# Side-chain chemistry of a minibinder against an IS200/IS605 family transposase

This site asks a binder to cover a chemically mixed surface, where aliphatic and aromatic side chains lie among histidines and charged groups across strands, helices and loops. The target is an IS200/IS605 family transposase from Chitinophagaceae, and the binder is a helical miniprotein of 74 residues. All structures and outcomes here come from a predictive model, so real binding may differ.

Target sequence: MGHTLNKSWIHVVWSTKKRQPFILPEIERYLYSELARLFEDQGCQLLALNGMPDHIHALIGPRLDRAVSDTMHRVKGASAHWMNRQSVPGGPFAWQTGYAVISVSHDIVRRVVGYIEHQKEHHQKIVFAQEWAQYEALGATWP

Starting binder sequence: GFEEFVERFRNALENYSAEMAFDIGIILLLNYLEEEGIEVEDEELYEEFFEAFREFKKNGEDPEEFLRDFLKKQ

Predicted structure:
């Protein structure tokens, strides 16, 4: 065949508003299932989805005929609505405005999937998250 | 290339939490090492990057110098 199917892989990362830890263990798997459904409804292939209480990582193959910004707008909007129907502790749920998008080479897709799937193991040491929050609270721009 | 890696990493540091910038940095690092044909063990790489990144943020180093110094060890 003289034509090659193009595959695009992108890593998207986004957080809860003000990085509040709204994504608690008891809701997490349901939110992840809802996010997976929402990406599929947008015609995206979802290779990996995981996160922490305050942010989400997804590795997706987006639709080539739709802007990633449109996909993310729909997924974030619908999932925030869904979360607010689930009695989330700590007040109304919202995502932070914005998201990061990183192109992922086909050759490293499996490594990125592995990184995402083991996110909690990489961050299981509470010291990382707590220590980091401490530095950010101190303003992190030391002379 | 390295210049693109540095620029995207600076962008991540400016626009996201340190924790998210670290995760973004890992993905950028994996892309870069693949482009350069440098093979490393993933778990060792992640642990080394975490320790170096932690010190980088604590000390307030320049992101470009941090990445150069880290990559010299690879």
């Amino acid at each position: 065949m003289g034509h090659t199917l193009n595959k695009s892989w992108i890593h998207v990362v986004w957080s809860t508003k003000k990085r509040q830890p709204f994504i608690l263990p008891e809701i997490e798997r349901y939110l992840y299932s809802e996010l997976a459904r929402l990406f599929e409804d947008q015609g995206c292939q979802l290779l990996a989805l995981n996160g922490m209480p305050d942010h989400i990582h997804a590795l997706i193959g987006p639709r080539l005929d739709r802007a990633v910004s449109d996909t993310m707008h729909r997924v974030k909007g619908a999932s925030a609505h869904w979360m607010n129907r689930q009695s989330v502790p700590g007040g109304p749920f919202a995502w932070q405005t914005g998201y990061a998008v990183i192109s992922v080479s086909h050759d490293i897709v499996r490594r990125v999937v592995g990184y995402i799937e083991h996110q909690k193991e990489h961050h299981q040491k509470i010291v990382f998250a707590q220590e980091w929050a401490q530095y950010e609270a101190l303003g992190a721009t030391w002379p | 290339g390295f210049e693109e890696f540095v620029e995207r990493f600076r962008n991540a540091l400016e626009n996201y939490s340190a924790e998210m910038a670290f995760d973004i940095g890992i993905i950028l690092l994996l892309n870069y090492l693949e482009e350069e044909g440098i093979e490393v063990e993933d778990e060792e790489l992640y642990e080394e990057f975490f320790e170096a990144f932690r010190e980088f943020k604590k000390n307030g180093e320049d992101p470009e110098e941090f990445l150069r110094d880290f990559l010299k060890k690879q």

Each candidate carries one or more binder mutations and is compared with the baseline, the best design so far.

## F22→M + I27→K + E34→S + F50→M

The candidate F22→M + I27→K + E34→S + F50→M is much less likely to bind, by the model. In the baseline, binder F22 and F50 rest on target F128, I27 meets target H11, I102 and V112, and E34 lies beside target D107. The candidate has no reliable placement. A charge at the largely nonpolar position 27 is a plausible cause, though the mutations cannot be separated.

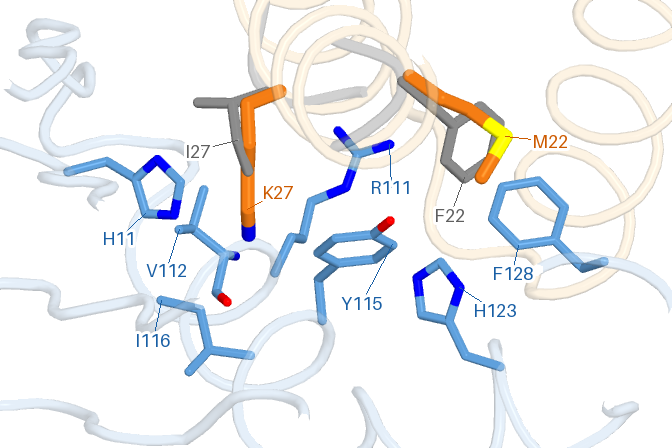
I27→K and F22→M overlaid on the baseline pose near target H11, V112 and F128, with old side chains gray, new ones orange and target residues blue. These views use one predicted model apiece and draw its polar contacts as dashes; some don't hold up in repeat predictions, and the text doesn't count them.

## L30→M

With L30→M, the model finds binding less likely. Both side chains reach from helix 2 to target R111. That arginine gains a hydrogen bond to the backbone of binder V40 and loses its packing against binder D42, but these shifts do not clearly explain the decline.

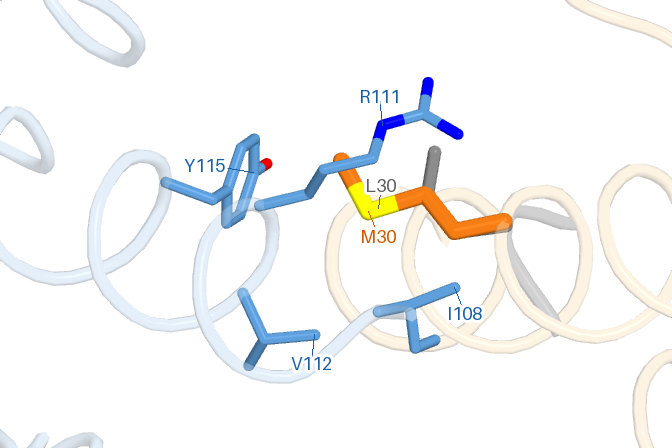
L30→M beside target I108, R111, V112 and Y115.

## D42→W

D42→W sharply lowers the predicted likelihood of binding. The aspartate, on helix 3, forms a salt bridge with target R111, whereas tryptophan lies against target Y115. The new aromatic contact apparently cannot replace a short acid paired with the arginine.

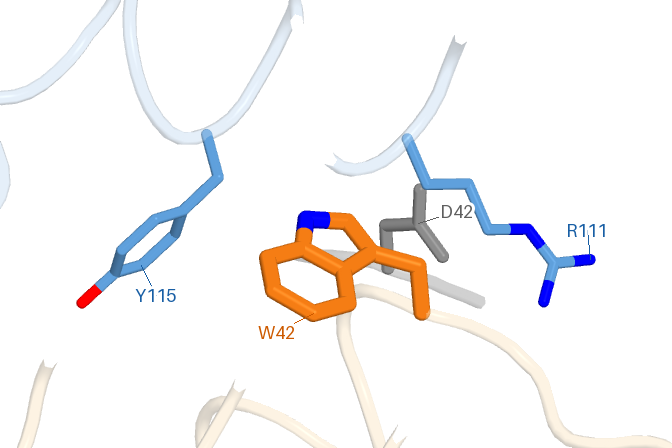
D42→W with target R111 and Y115.

## R10→K

R10→K leaves the design about as likely to bind, by the model. Neither basic side chain makes a lasting target contact from helix 1. Elsewhere, binder R8 gains a hydrogen bond to the backbone of target V101 and binder D42 loses its packing against target R111, with no net benefit.

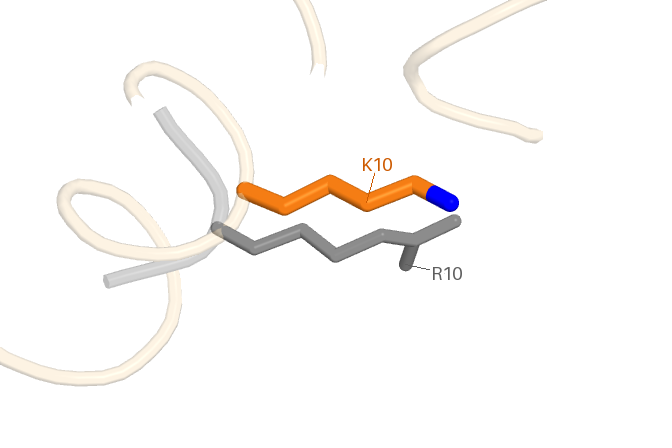
R10→K, with no target residue near enough to draw.

## E19→T + D23→I + E43→L + K57→T

The model rates E19→T + D23→I + E43→L + K57→T far less likely to bind. In the baseline, binder D23 hydrogen-bonds to target H57, Y115, Q119 and H123, and binder E19 also bonds to that last histidine. Binder E43 and K57 have little or no target contact. No dependable complex emerges, perhaps because these replacements disrupt the polar network without offering a good fit in return, but no single mutation can be blamed.

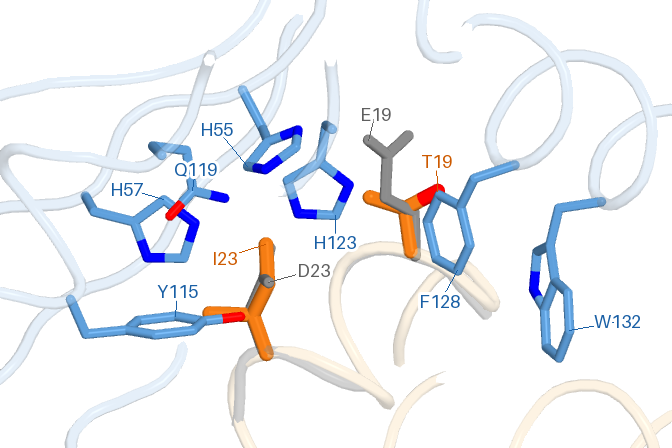
D23→I and E19→T overlaid on the baseline pose near target H57, Y115, Q119 and H123.

## E19→F + E34→D + F50→K + R54→I

Together, E19→F + E34→D + F50→K + R54→I make little difference to the modelled chance of binding. Binder F19 settles against target H123, I126, F128 and Y135, and binder D34 hydrogen-bonds to target S105. Position 50 shifts from target F128 to I126, while position 54 loses its salt bridge to target E131. Gains and losses may cancel, and the baseline stays.

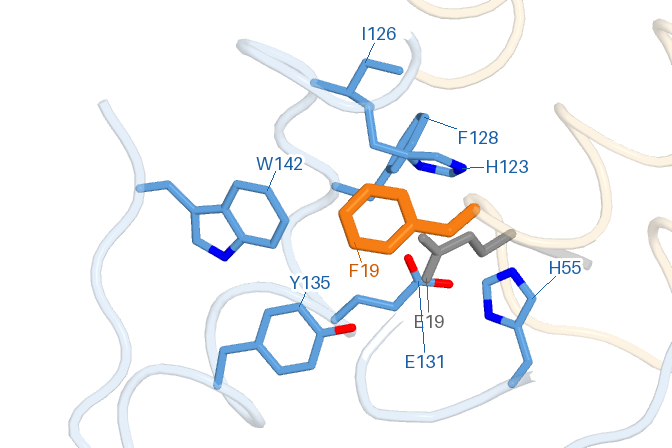
E19→F among target H123, I126, F128, E131 and Y135.

## L28→M

After L28→M, predicted binding is about as likely as before. Leucine on helix 2 only grazes target I102, and methionine makes fuller contact with it. The added nonpolar packing brings no evident advantage.

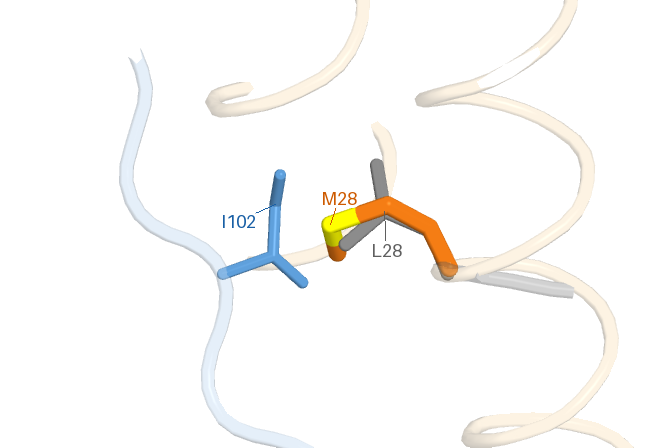
L28→M next to target I102.

## D42→E

D42→E makes binding much less likely in the model. Glutamate keeps both the packing and the salt bridge with target R111, while binder S17 and F50 gain contacts with target R19 and A129, respectively. The contacts do not explain the drop, although the extra methylene may give the charge pair a poorer geometry.

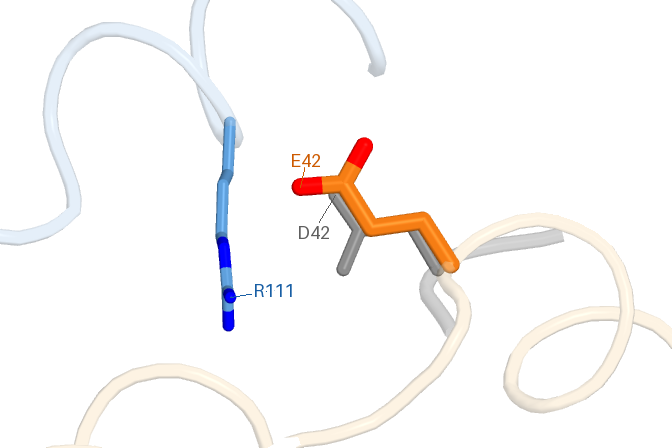
D42→E beside target R111.

## F53→Y

The F53→Y candidate is roughly as likely to bind as the baseline, by the model. Phenylalanine on helix 3 lies against target W132, which tyrosine only brushes. This contact seems to contribute little.

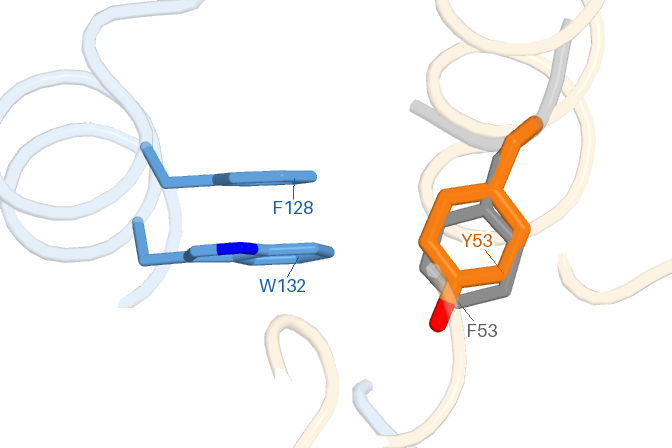
F53→Y near target F128 and W132.

## I27→R

For I27→R, the computed likelihood of binding falls steeply. Isoleucine fits among target H11, I102 and V112, whereas with arginine the model cannot place the binder reliably. A long, charged side chain probably suits this mostly nonpolar patch poorly, consistent with the earlier candidate carrying lysine here.

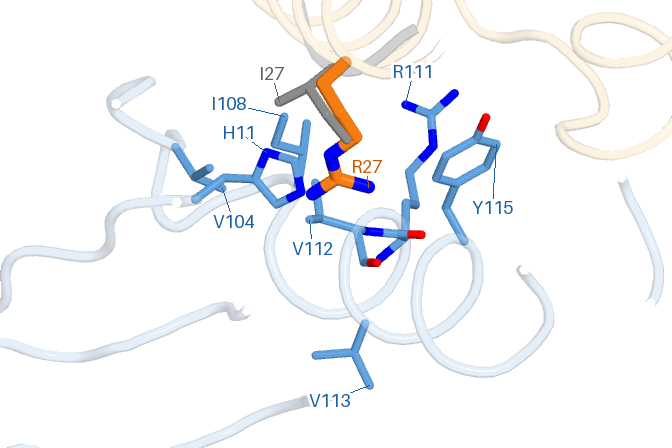
I27→R overlaid on the baseline pose near target H11, V104, I108 and V112.

## R54→V

R54→V has no appreciable effect on the predicted chance of binding. Arginine on helix 3 forms a salt bridge with target E131, and valine exchanges this for contact with target W132. As with isoleucine at this position, the salt bridge appears dispensable.

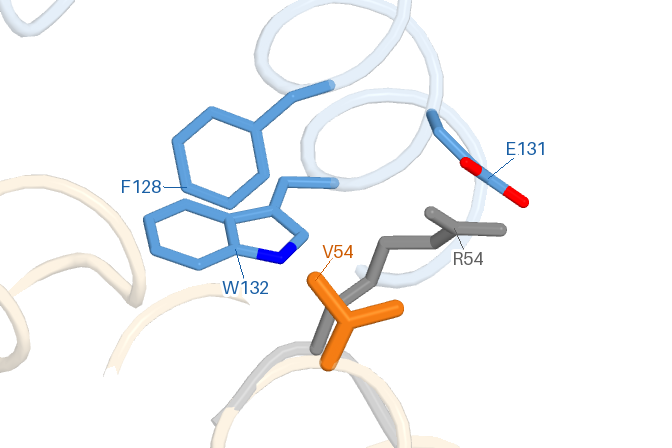
R54→V with target F128, E131 and W132.

## Y16→F + D23→L + I27→V + F53→Y

By the model, Y16→F + D23→L + I27→V + F53→Y is far less likely to bind. Baseline Y16 hydrogen-bonds to the backbone of target Y99 and A100, and binder D23 holds its polar network. The candidate makes both side chains nonpolar and has no trustworthy pose. F53→Y is neutral alone, so suspicion falls on the other mutations or their combination.

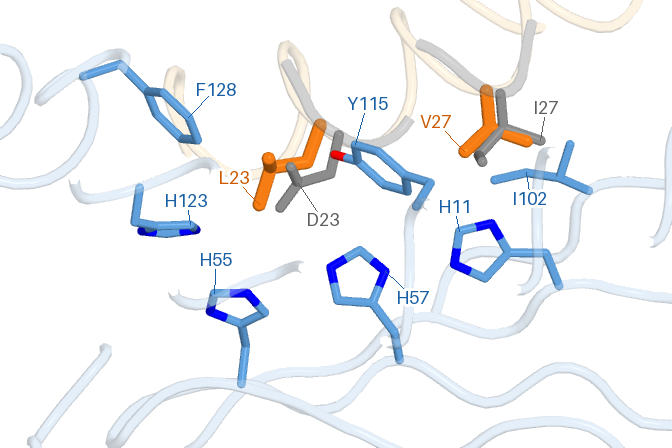
D23→L and I27→V near target H11, H57, I102, Y115 and H123.

## M20→Q

M20→Q yields a design that the model considers less likely to bind. Methionine on helix 2 spreads over target V13, W14, S15 and H55. Glutamine keeps the histidine contact and hydrogen-bonds to the serine, but gives up the remaining packing. The new bond seemingly does not repay the lost nonpolar contact.

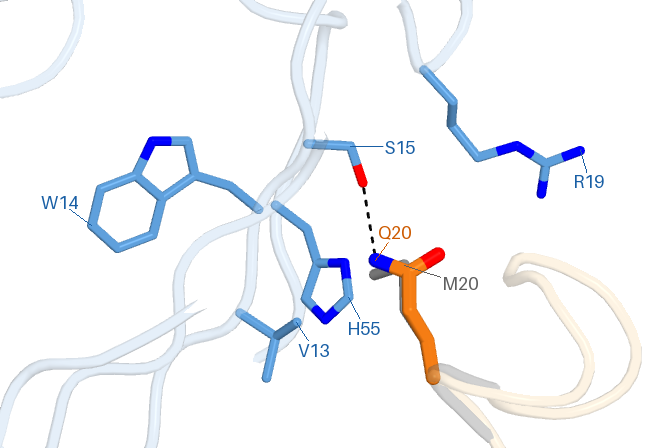
M20→Q beside target V13, W14, S15 and H55.

## Y16→F + M20→L + L28→V + F50→Y

Binding is predicted to be less likely with Y16→F + M20→L + L28→V + F50→Y. Binder F16 stays against target Y99 and A100 without the hydrogen bonds, and L20 keeps target V13 and H55 but loses W14 and S15. Binder V28 meets target I102, while Y50 moves from target F128 to I126. Reduced packing at position 20 would echo the glutamine result, though its share is unknown.

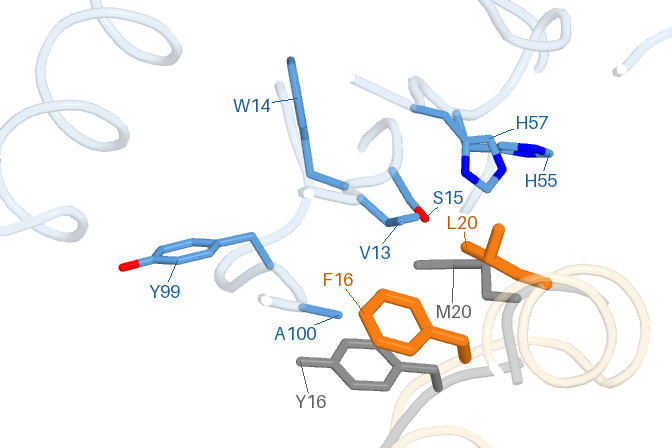
M20→L and Y16→F with target V13, W14, S15, H55, Y99 and A100.

## N31→E

With N31→E, the modelled likelihood of binding is essentially unchanged. Asparagine on helix 2 hydrogen-bonds to the backbone of target S103 and S105. Glutamate bonds to both the backbone and the side chain of S105, and keeps the contact with target I108. Meanwhile, target R111 gains a salt bridge with binder E34 and loses its packing against binder D42. One polar arrangement seems to substitute for another, and the starting design remains the baseline.

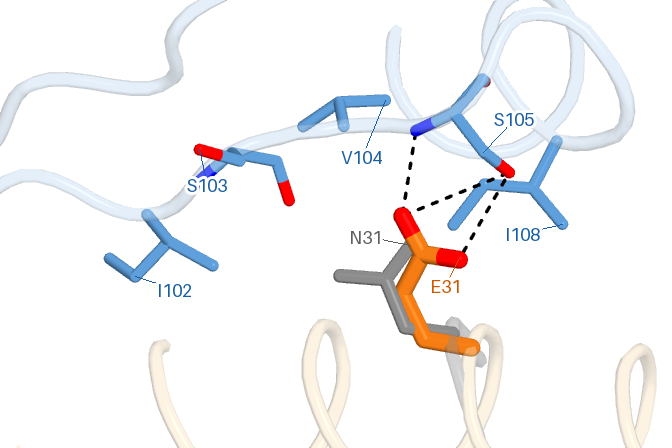
N31→E beside target S103, S105 and I108.

## R10→K + D23→P + I27→V + Y46→F

The candidate R10→K + D23→P + I27→V + Y46→F is more likely to bind, by the model, and replaces the starting design as the baseline. Binder P23 trades the aspartate's hydrogen bonds for a compact ring against target V13, H57 and Y115. Binder V27 retains the isoleucine's partners and adds target V104. Binder F46 keeps target Y115 but leaves H122, and binder K10 has no lasting contact.

Elsewhere, binder E19, M20 and L30 gain contacts with target R19, A100 and I108, respectively, while binder Y16 loses its hydrogen bonds to the target backbone. These changes suggest that helix 2 seats differently, possibly because proline alters its local shape. No mutation can take the credit alone, and all four carry forward.

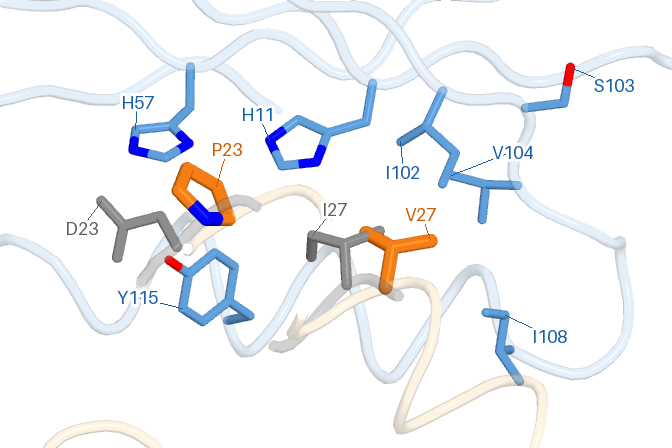
D23→P and I27→V among target H11, H57, I102, V104 and Y115.

## E19→Q

E19→Q is far less likely to bind than the new baseline, by the model. Binder E19, on helix 2, now forms a salt bridge with target R19 and lies against target F128 and W132. Glutamine is similar in size but uncharged, and with it the model finds no reliable complex. The charge pair probably helps to hold this baseline in place. The starting design lacks that pair, which may be why it tolerates phenylalanine here in combination with other mutations.

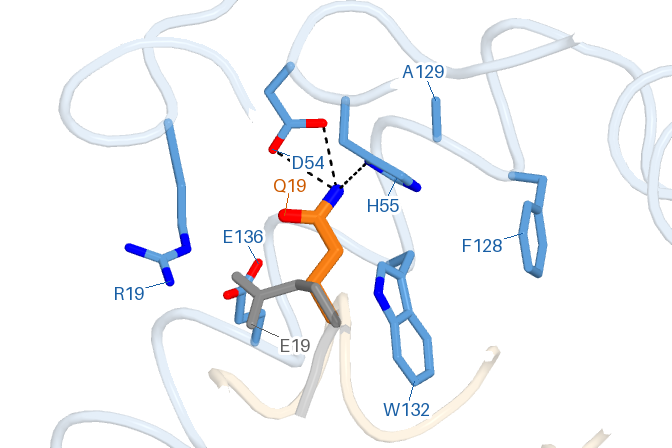
E19→Q near target R19, F128 and W132.

## N31→Q

N31→Q makes the design much more likely to bind, by the model, and is carried into the baseline. By this stage, asparagine only skims target S105 and I108. Glutamine, one methylene longer, hydrogen-bonds to the serine and rests against the isoleucine, and binder I24 also gains contact with target V101. The longer amide plausibly restores a connection between helix 2 and this target loop. Glutamate has similar reach, but its neutral result comes from the starting design, where asparagine already engages the loop.

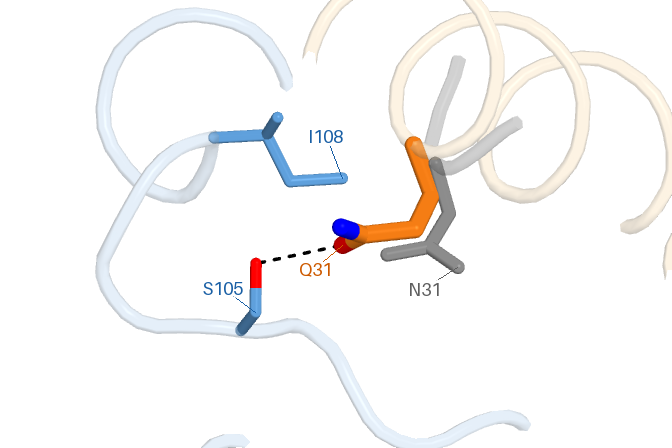
N31→Q with target S105 and I108.

## D42→E on the baseline carrying Q31

In this background, D42→E again sharply reduces the predicted likelihood of binding, and it is not retained. Glutamate preserves the aspartate's salt bridge and packing with target R111, but binder P23 loses contact with target Y115, and binder L30 with target I108. The longer acid may disturb how the binder sits, although these particular losses do not accompany the same mutation in the starting design.

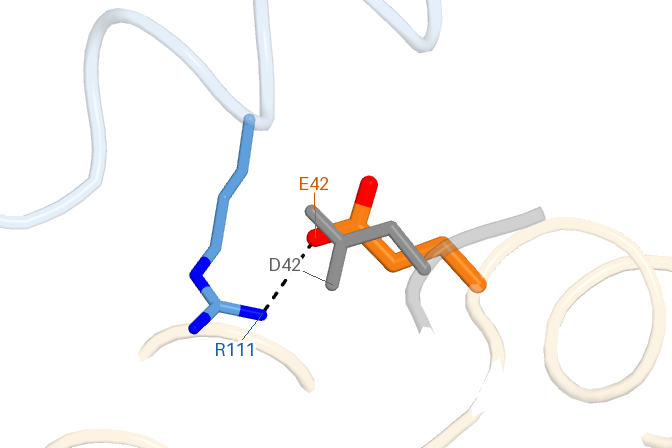
D42→E next to target R111.

## The final design and the site's preferences

The best design carries R10→K + D23→P + I27→V + N31→Q + Y46→F. The model places it confidently on the target and rates it far more likely to bind than the starting design.

Final binder sequence: GFEEFVERFKNALENYSAEMAFPIGIVLLLQYLEEEGIEVEDEELFEEFFEAFREFKKNGEDPEEFLRDFLKKQ

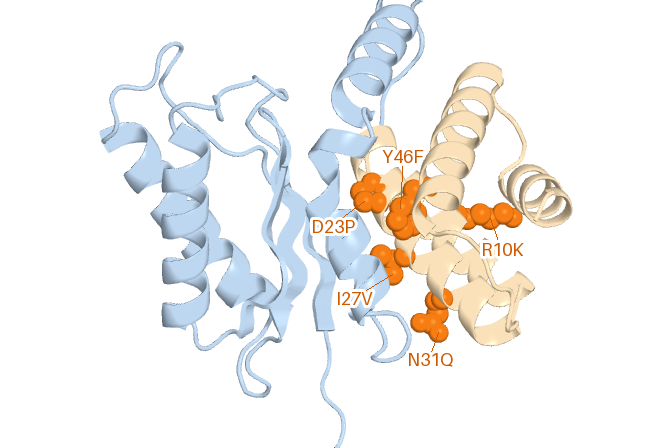
The whole final complex, with the target pale blue, the binder pale orange and the side chains that differ from the start as orange spheres.

The predictions favor a largely nonpolar face on binder helix 2. Methionine at position 20 covers target V13 and A100, proline at 23 fits against target V13, H57 and Y115, and a branched aliphatic residue at 27 sits among target H11, I102 and V112. Binder I24, I26 and L30 extend this face, while the aromatic binder residues F22, F46 and F50 cover target F128 and Y115. Support for P23, V27 and F46 comes only from a combined change, and candidates with isoleucine or leucine at 23 fare poorly, so nonpolar character alone is no guarantee there.

Around this face, the model favors polar side chains of particular length and charge: glutamate at 19 for target R19, glutamine at 31 for target S105, and aspartate at 42 for target R111. It disfavors a long basic residue at 27, glutamine at 20, methionine at 30, and removal of the charge at 19 once that salt bridge has formed. At 42, it disfavors even the conservative change to glutamate. Binder positions 10, 28, 53 and 54 tolerate the single mutations tried, with no predicted gain.